# Substitutions in a minibinder against ribosomal protein uL13

The target is uL13, a protein of the large ribosomal subunit. All structures and effects on binding described here come from computational prediction, and none from laboratory measurement.

Target sequence: MAVNVSRVIKTLGDDFTVIDASGHILGRLSSKIAKRLLNGERIVVVNAEKAVITGDKYMVFERYKEKYDRGSKEKGPYFPRHPERIFKRTVRGMLPWKSSRGRDAYRRLRVFMGVPEELQGREFEKIEDALLEKVSKTDKYVTLAEVSRYLGFRGV

Starting design: EELDEYELLEEEQMLEDAAFYLERWKKEGEPIDARNVLRVFRQMKSKEKKRKIAELVKDYEKEPFFRRVLREAEKLQ

The two are predicted to dock like this:
Amino acid sequence: MAVNVSRVIKTLGDDFTVIDASGHILGRLSSKIAKRLLNGERIVVVNAEKAVITGDKYMVFERYKEKYDRGSKEKGPYFPRHPERIFKRTVRGMLPWKSSRGRDAYRRLRVFMGVPEELQGREFEKIEDALLEKVSKTDKYVTLAEVSRYLGFRGV
Amino acid sequence: EELDEYELLEEEQMLEDAAFYLERWKKEGEPIDARNVLRVFRQMKSKEKKRKIAELVKDYEKEPFFRRVLREAEKLQ
């Protein structure tokens, strides 16, 4: 069954902010997004697969693989392979998930890979203090797309 | 609980992940992949999609994680 992104976008109405995740450090961007969600903002993230994670490539890959491989417990959380789901899970980890406040904030977030056609006319925000090029001199980083591919996802 | 359109989209992606873990388990036999099929099943809210996961694993009862999926699927009301 085809994913109906157009319908998802239409249910948001017009009162939301679009943030372009390209080139942003995942953890820093997610922290900023979490705070704004808690303040009541509705946020759509585009280009989630182009968010970056700093560090040694294979150390980063192994850290994410460990989330998948962790323990033998039946009840542990499922760890997603799709980049937009990994991104959303990162934001979830910065919200007070056990409260209704955190869960309501989480429901105000939508995350997409690439840029849905329905959003092409919107203004996209970038968060300066989460942009890799603005806050770091490192050349050691990976994209979330690369992490996702390491976990077996083939749609990037 | 009723899922909105975005949550339905997320559950389609979860079903894709379960199918991927199952196919890798079929090839390599690693219990961790079967465990993750069970984890997806449990986190899925749509009863329809939970039943789809159960259907996918119905012939592989030798794997204890899949037996648990099947047992829990029988309790869907």

The 77-residue binder meets the target mainly through its first two helices. The acidic start of the chain faces target R7, K88, R107 and R110, and the rest of helix 1 runs past target R85, H82 and R81. Binder helix 2 lies against the target's Y68 to Y78 stretch, which is mostly loop.

## Step 1: L9E and R39H

Binder L9, in helix 1, rests against target V3. R39, in helix 2, hydrogen-bonds to the backbone of target R70 and K73 and lies on G76 and Y78.

In this variant, the predicted interaction with the target is weakened, and the starting design stays. No reliable bound arrangement emerges, so the new contacts are unknown. Losing a hydrophobic contact or arginine's long reach could each be responsible.

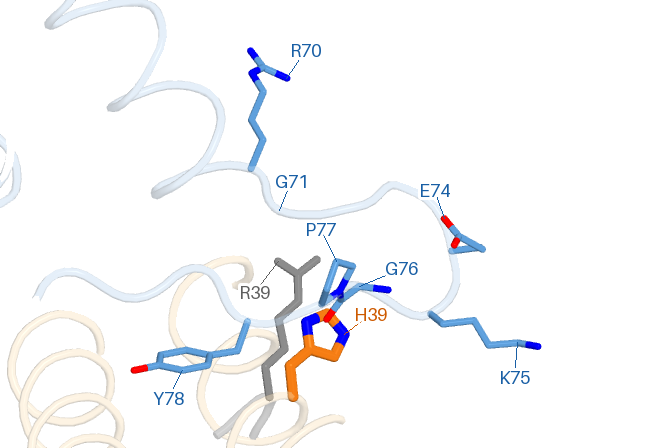
R39H beside target R70, G76 and Y78, with the old side chain gray, the new one orange and target residues blue. These views use one predicted model apiece and draw its polar contacts as dashes; the text goes by what most predictions agree on, which may be fewer bonds.

## Step 2: I32H, R39W and Q43E

All three positions lie in binder helix 2. I32 touches target D69, R39 reaches into the loop from R70 to Y78, and Q43 sits on P77 and Y78.

For this binder, the combination is predicted to help binding, and all three substitutions enter the running best. W39 lies across target S72, G76, P77 and Y78. E43 keeps the Y78 contact and adds salt bridges to R89 and R92, while H32 only grazes D69. A broad ring on the loop and an acid beside two arginines are both plausible gains, but this step cannot separate them.

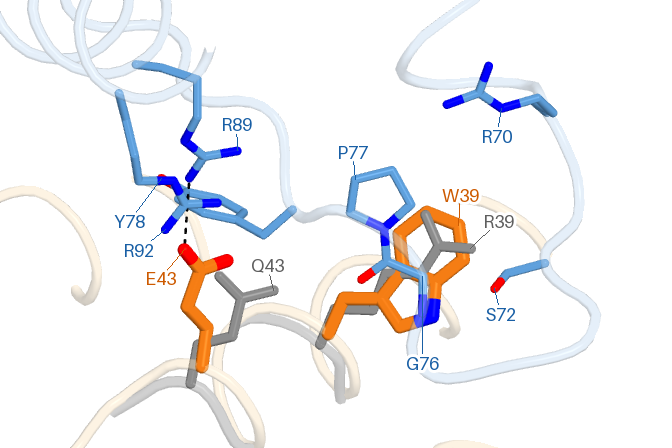
R39W and Q43E with target S72, G76, P77, Y78, R89 and R92.

## Step 3: Y6I and W39L

Binder Y6, early in helix 1, nestles among target V8, K88, R110 and F112 and hydrogen-bonds to R85 and the V111 backbone. W39 covers the target loop.

This variant is predicted to bind much less strongly than the running best and is dropped. Its placement on the target is too uncertain to read contacts from. Both substitutions exchange an aromatic ring for a smaller aliphatic group, which may leave too little surface at either site.

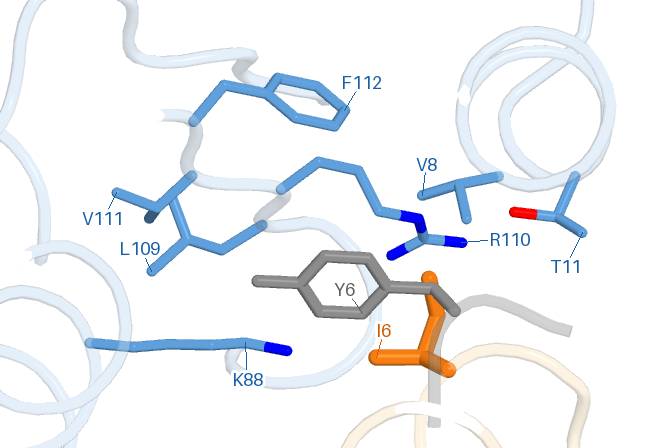
Y6I among target V8, K88, R110, V111 and F112.

## Step 4: Y6Q

Binder Y6, with its four packing partners and its bond to the target V111 backbone, now changes alone.

With Y6Q, the computed affinity falls, and tyrosine stays. Q6 still touches target V8 and R110 but loses K88, F112 and the hydrogen bonds. Glutamine can form hydrogen bonds, but it apparently lacks the reach and flat surface this site needs.

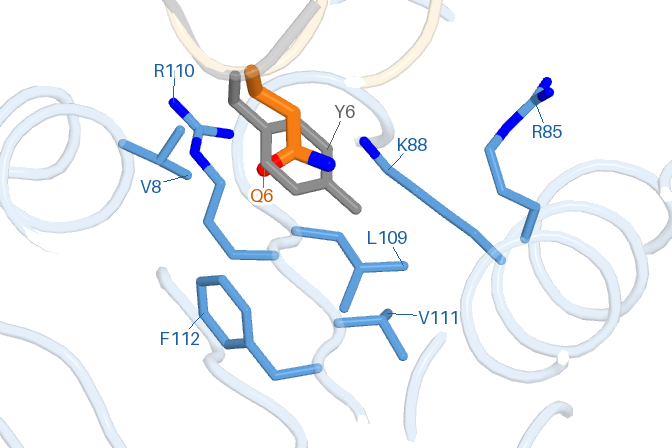
Y6Q with target V8, R85, K88, R110, V111 and F112.

## Step 5: Q13M

Binder Q13, in helix 1, lies against target H82, E84 and R85, hydrogen-bonding to the last two.

The variant's predicted affinity is higher than that of the running best, so M13 is carried forward. Methionine keeps all three neighbours without the hydrogen bonds. A flexible nonpolar chain probably suits the histidine ring and the hydrocarbon stems of the charged residues, and it costs less to remove from water than an amide.

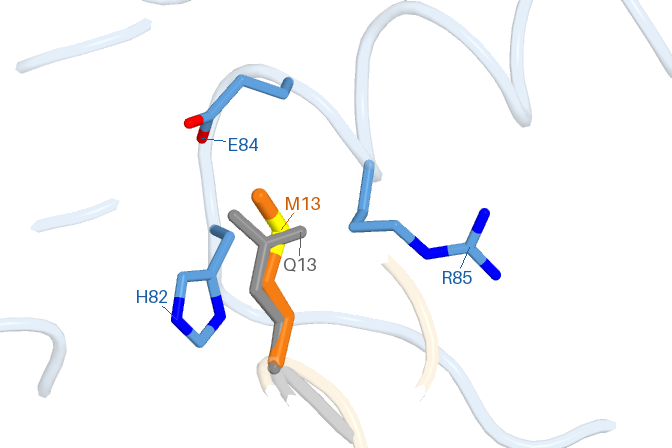
Q13M against target H82, E84 and R85.

## Step 6: E1D and Y6T

E1, at the binder's tip, has no lasting contact with the target. Y6 occupies the site between target V8, K88, R110 and F112.

Following these substitutions, modelled binding is greatly reduced, and neither is kept. D1 remains free, while T6 touches and hydrogen-bonds to target R110 only. The salt bridges from binder D4 to R110 and binder E10 to R85 also disappear. Threonine is the likelier cause, since its hydroxyl sits on a much shorter side chain than tyrosine's.

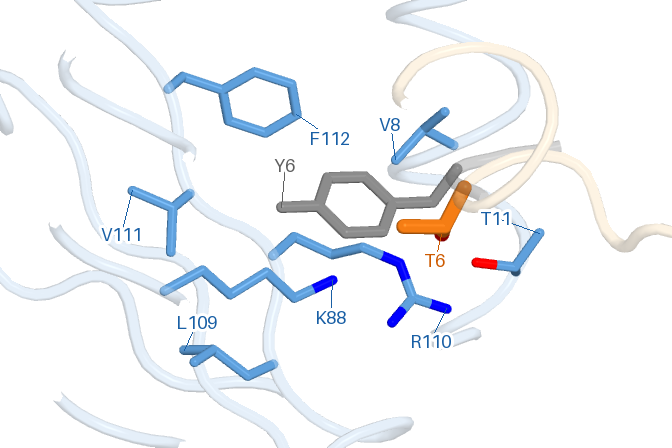
Y6T near target V8, K88, R110, V111 and F112.

## Step 7: Y21I, V40L and E43G

Binder Y21, in helix 1, contacts target Y68 and Y78 and hydrogen-bonds to the F79 backbone. In helix 2, V40 touches target Y78 and E43 pairs with R89.

In this variant, the predicted interaction is severely weakened, so the running best stands. I21 hardly reaches target Y68, L40 still meets Y78, and G43 holds no stable contact. Binder M14 also loses its contact with Y78. The missing ring, the missing charge and glycine's poor helix propensity may all contribute.

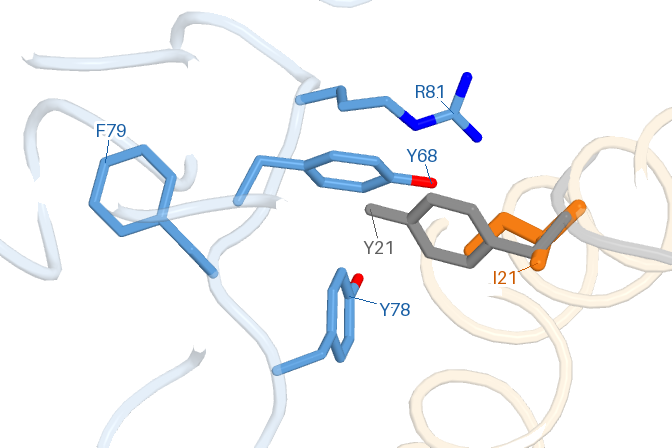
Y21I with target Y68, Y78, F79 and R81.

## Step 8: E2D, Y6R and R35K

Binder E2, ahead of helix 1, brushes target R107, and Y6 sits beside K88 and R110. R35, in helix 2, hydrogen-bonds to the target Y68 backbone.

For this binder, the trio is predicted to hinder binding greatly and is discarded. No dependable complex is obtained. D2 and K35 conserve charge, whereas R6 brings a positive charge to an already basic site, making it the leading suspect.

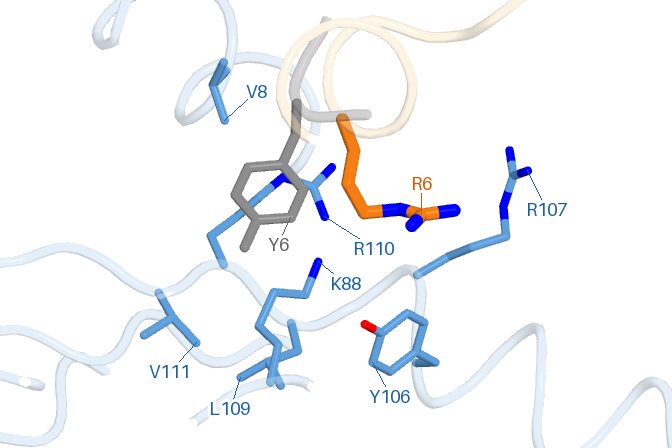
Y6R near target V8, K88, R107, R110 and V111.

## Step 9: E7P and E10Q

Both binder glutamates form salt bridges from helix 1: E7 to target R107, and E10 to R85 and K88.

In the prediction, this variant binds far less strongly than the running best, which is retained. P7 makes no steady contact. Q10 hydrogen-bonds to target R85 and touches K88, but cannot pair charges with them. Binder D4 loses R107 and gains T11, and binder Y6 loses F112. Proline may distort the helix just as two useful charges are removed.

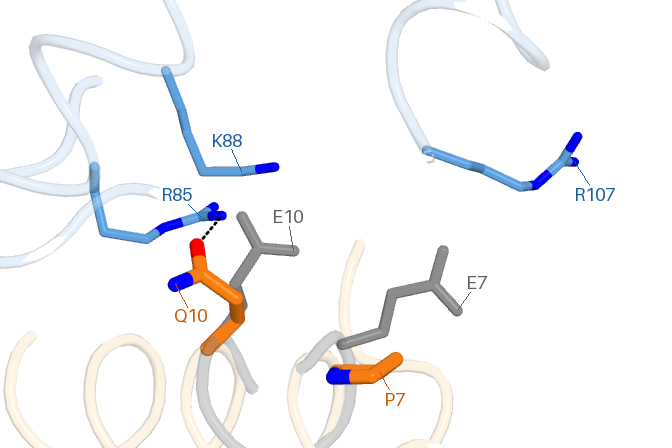
E7P and E10Q facing target R85, K88 and R107.

## Step 10: F20Y

Binder F20, in helix 1, leans on target R81 and G152.

With F20Y, the predicted affinity stays about where it was, and F20 remains. Y20 keeps the target R81 contact, loses G152 and makes no hydrogen bond to the target. The ring seems to serve either way, with little use for a hydroxyl.

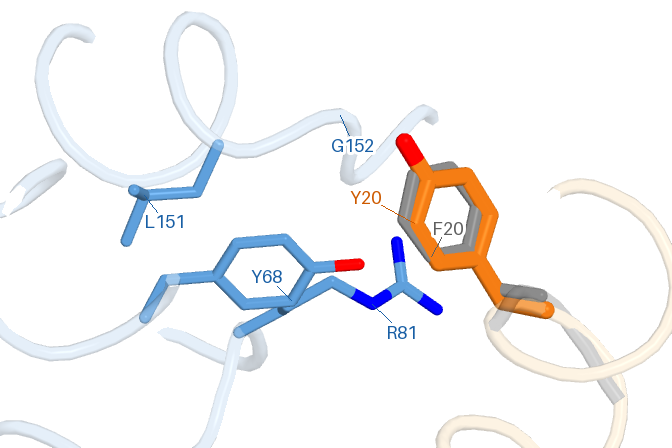
F20Y beside target Y68, R81, L151 and G152.

## Step 11: E7R and F20L

Binder E7 pairs with target R107, while F20 covers R81 and G152.

The variant's computed affinity is much lower than that of the running best, and it is set aside. Binder R7 finds no stable partner, whereas L20 still touches target R81 and adds a backbone hydrogen bond to it. Once more, binder D4 loses R107 and binder Y6 loses F112. Charge reversal probably pushes the start of helix 1 away, though L20 may share the blame.

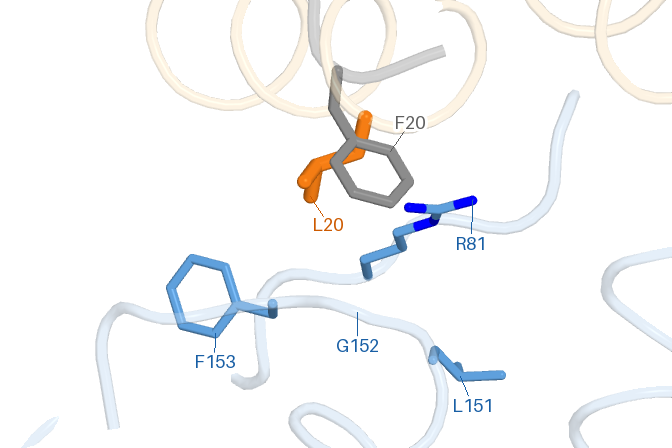
F20L with target R81, L151, G152 and F153.

## Step 12: E16D and R42F

Binder E16, in helix 1, touches and hydrogen-bonds to target H82. R42, in helix 2, hydrogen-bonds to the target E74 backbone.

Following these substitutions, predicted binding is enhanced, and both join the running best. D16 keeps the H82 contacts and adds a salt bridge to target R81, while F42 rests on K75. The shorter acid may be better placed, and phenylalanine replaces a positive charge near a lysine with a nonpolar surface. Their separate contributions are unknown.

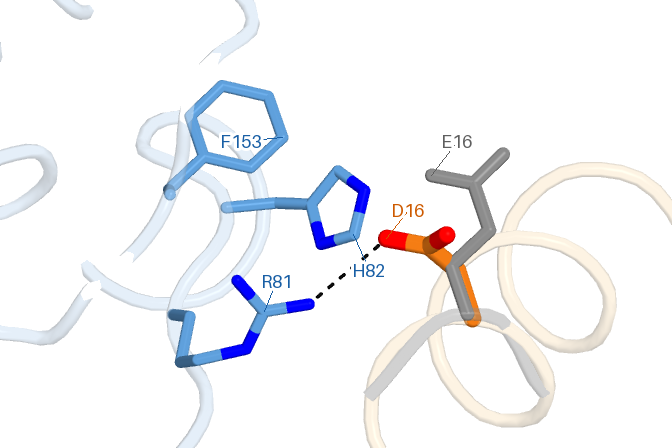
E16D with target R81, H82 and F153.

## Step 13: M13L, F20E and R35H

Binder M13 contacts target H82, E84 and R85, and F20 contacts R81 and G152. R35 hydrogen-bonds to the backbone of target Y68 and D69.

In this variant, the modelled interaction is greatly weakened, and nothing is carried forward. L13 keeps the same neighbours, E20 forms a salt bridge to target R81, and H35 shifts to G71, S72 and K73. Binder D17 loses its hydrogen bond to Y78, and binder Y21 loses its bond to F79. The contacts single out no cause, but one added salt bridge evidently does not guarantee a gain.

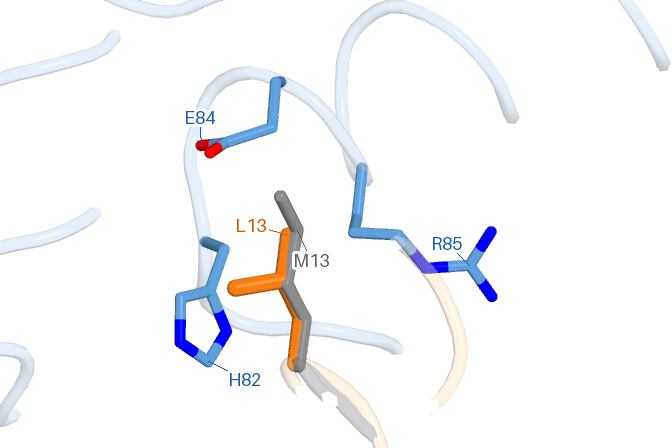
M13L against target H82, E84 and R85.

## Step 14: Y6A

Binder Y6 spans target V8, K88, R110 and F112 and bonds to the V111 backbone.

For this binder, Y6A is predicted to hinder binding greatly, so tyrosine is kept. A6 touches only target R110, and binder E10 loses its salt bridge to R85. Taken with Y6Q, this suggests that tyrosine both fills its own site and steadies the neighbouring contacts.

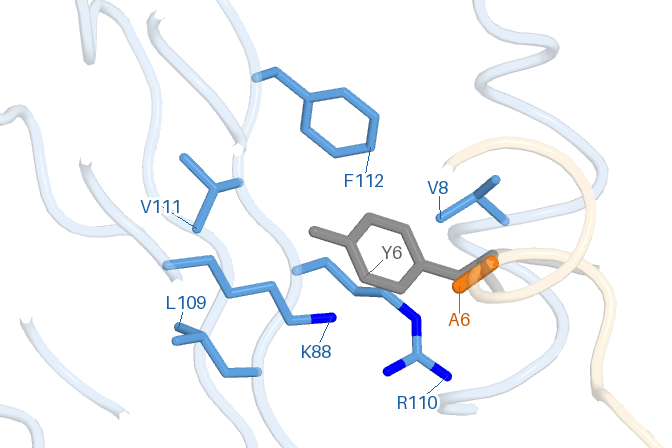
Y6A among target V8, K88, R110, V111 and F112.

## Step 15: E7R and E43G

Binder E7 pairs with target R107. E43 touches target Y78 and, in the current model, forms salt bridges to R85, R89 and R92.

This variant is expected to bind far less strongly than the running best and is dropped. Neither new residue holds a contact, and binder D4 loses both target R107 and R110. Removing acids from two separate basic patches is the likely cost, although its division between them is unclear.

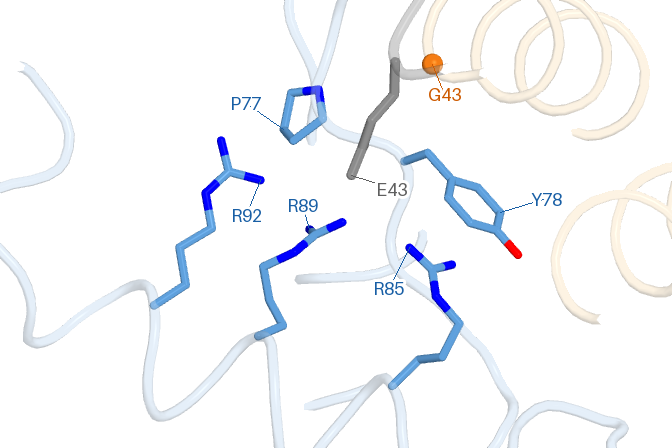
E43G near target Y78, R85, R89 and R92.

## Step 16: E43Q

Binder position 43 returns to its original glutamine, replacing the acid that faces target R85, R89 and R92.

With E43Q, the predicted affinity falls, and E43 stays. Q43 lies on target P77 and Y78 and hydrogen-bonds to R89, but the salt bridges are gone. Because the two side chains are nearly the same size, the negative charge itself appears to matter, supporting a role for Q43E in step 2.

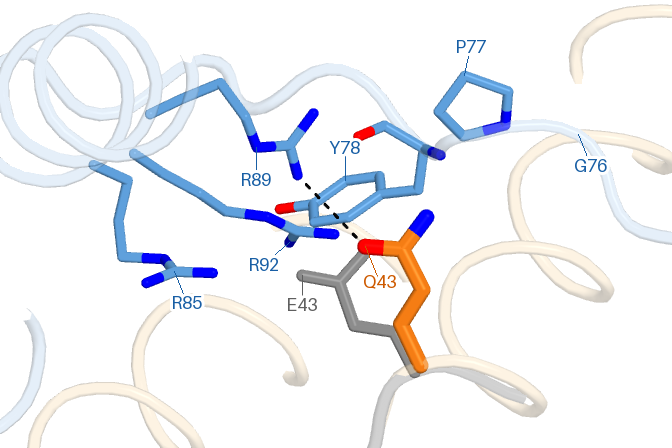
E43Q with target P77, Y78, R85, R89 and R92.

## The final design

The overall best comes from step 12 and carries Q13M, E16D, I32H, R39W, R42F and Q43E. It is predicted to bind far more strongly than the starting design, with a confidently modelled interface.

Final sequence: EELDEYELLEEEMMLDDAAFYLERWKKEGEPHDARNVLWVFFEMKSKEKKRKIAELVKDYEKEPFFRRVLREAEKLQ

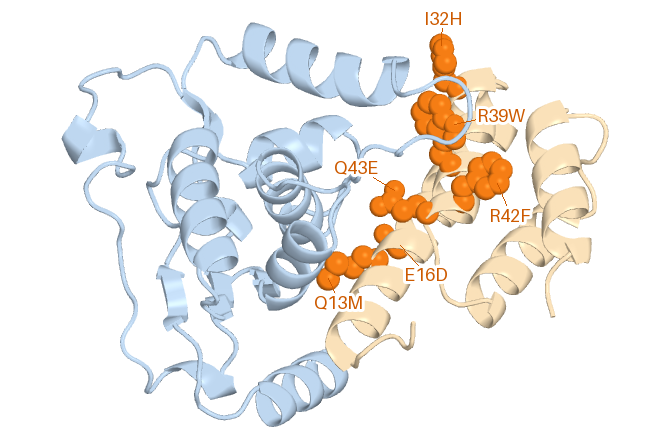
The final complex, with the target pale blue, the binder pale orange and the side chains that differ from the start as orange spheres.

## What this target wants

The predictions favor acids facing the target's basic patches. Binder E43, opposite R85, R89 and R92, has the most direct support. Binder D4 and E7 pair with R107, E10 with R85 and K88, and D16 and D17 with R81, though none of these was changed alone.

They also favor well-placed rings and nonpolar surface. Tyrosine at binder position 6 outperforms every replacement tried, methionine improves on glutamine at 13, and position 20 accepts phenylalanine or tyrosine. Y21 beside target Y68 and Y78, W39 across the loop and F42 on K75 complete the pattern, with evidence only from combined substitutions.

The predictions argue against shrinking Y6 or neutralizing E43. Less directly, they warn against positive charge at binder positions 6 and 7, and against proline or glycine in the contacting helices.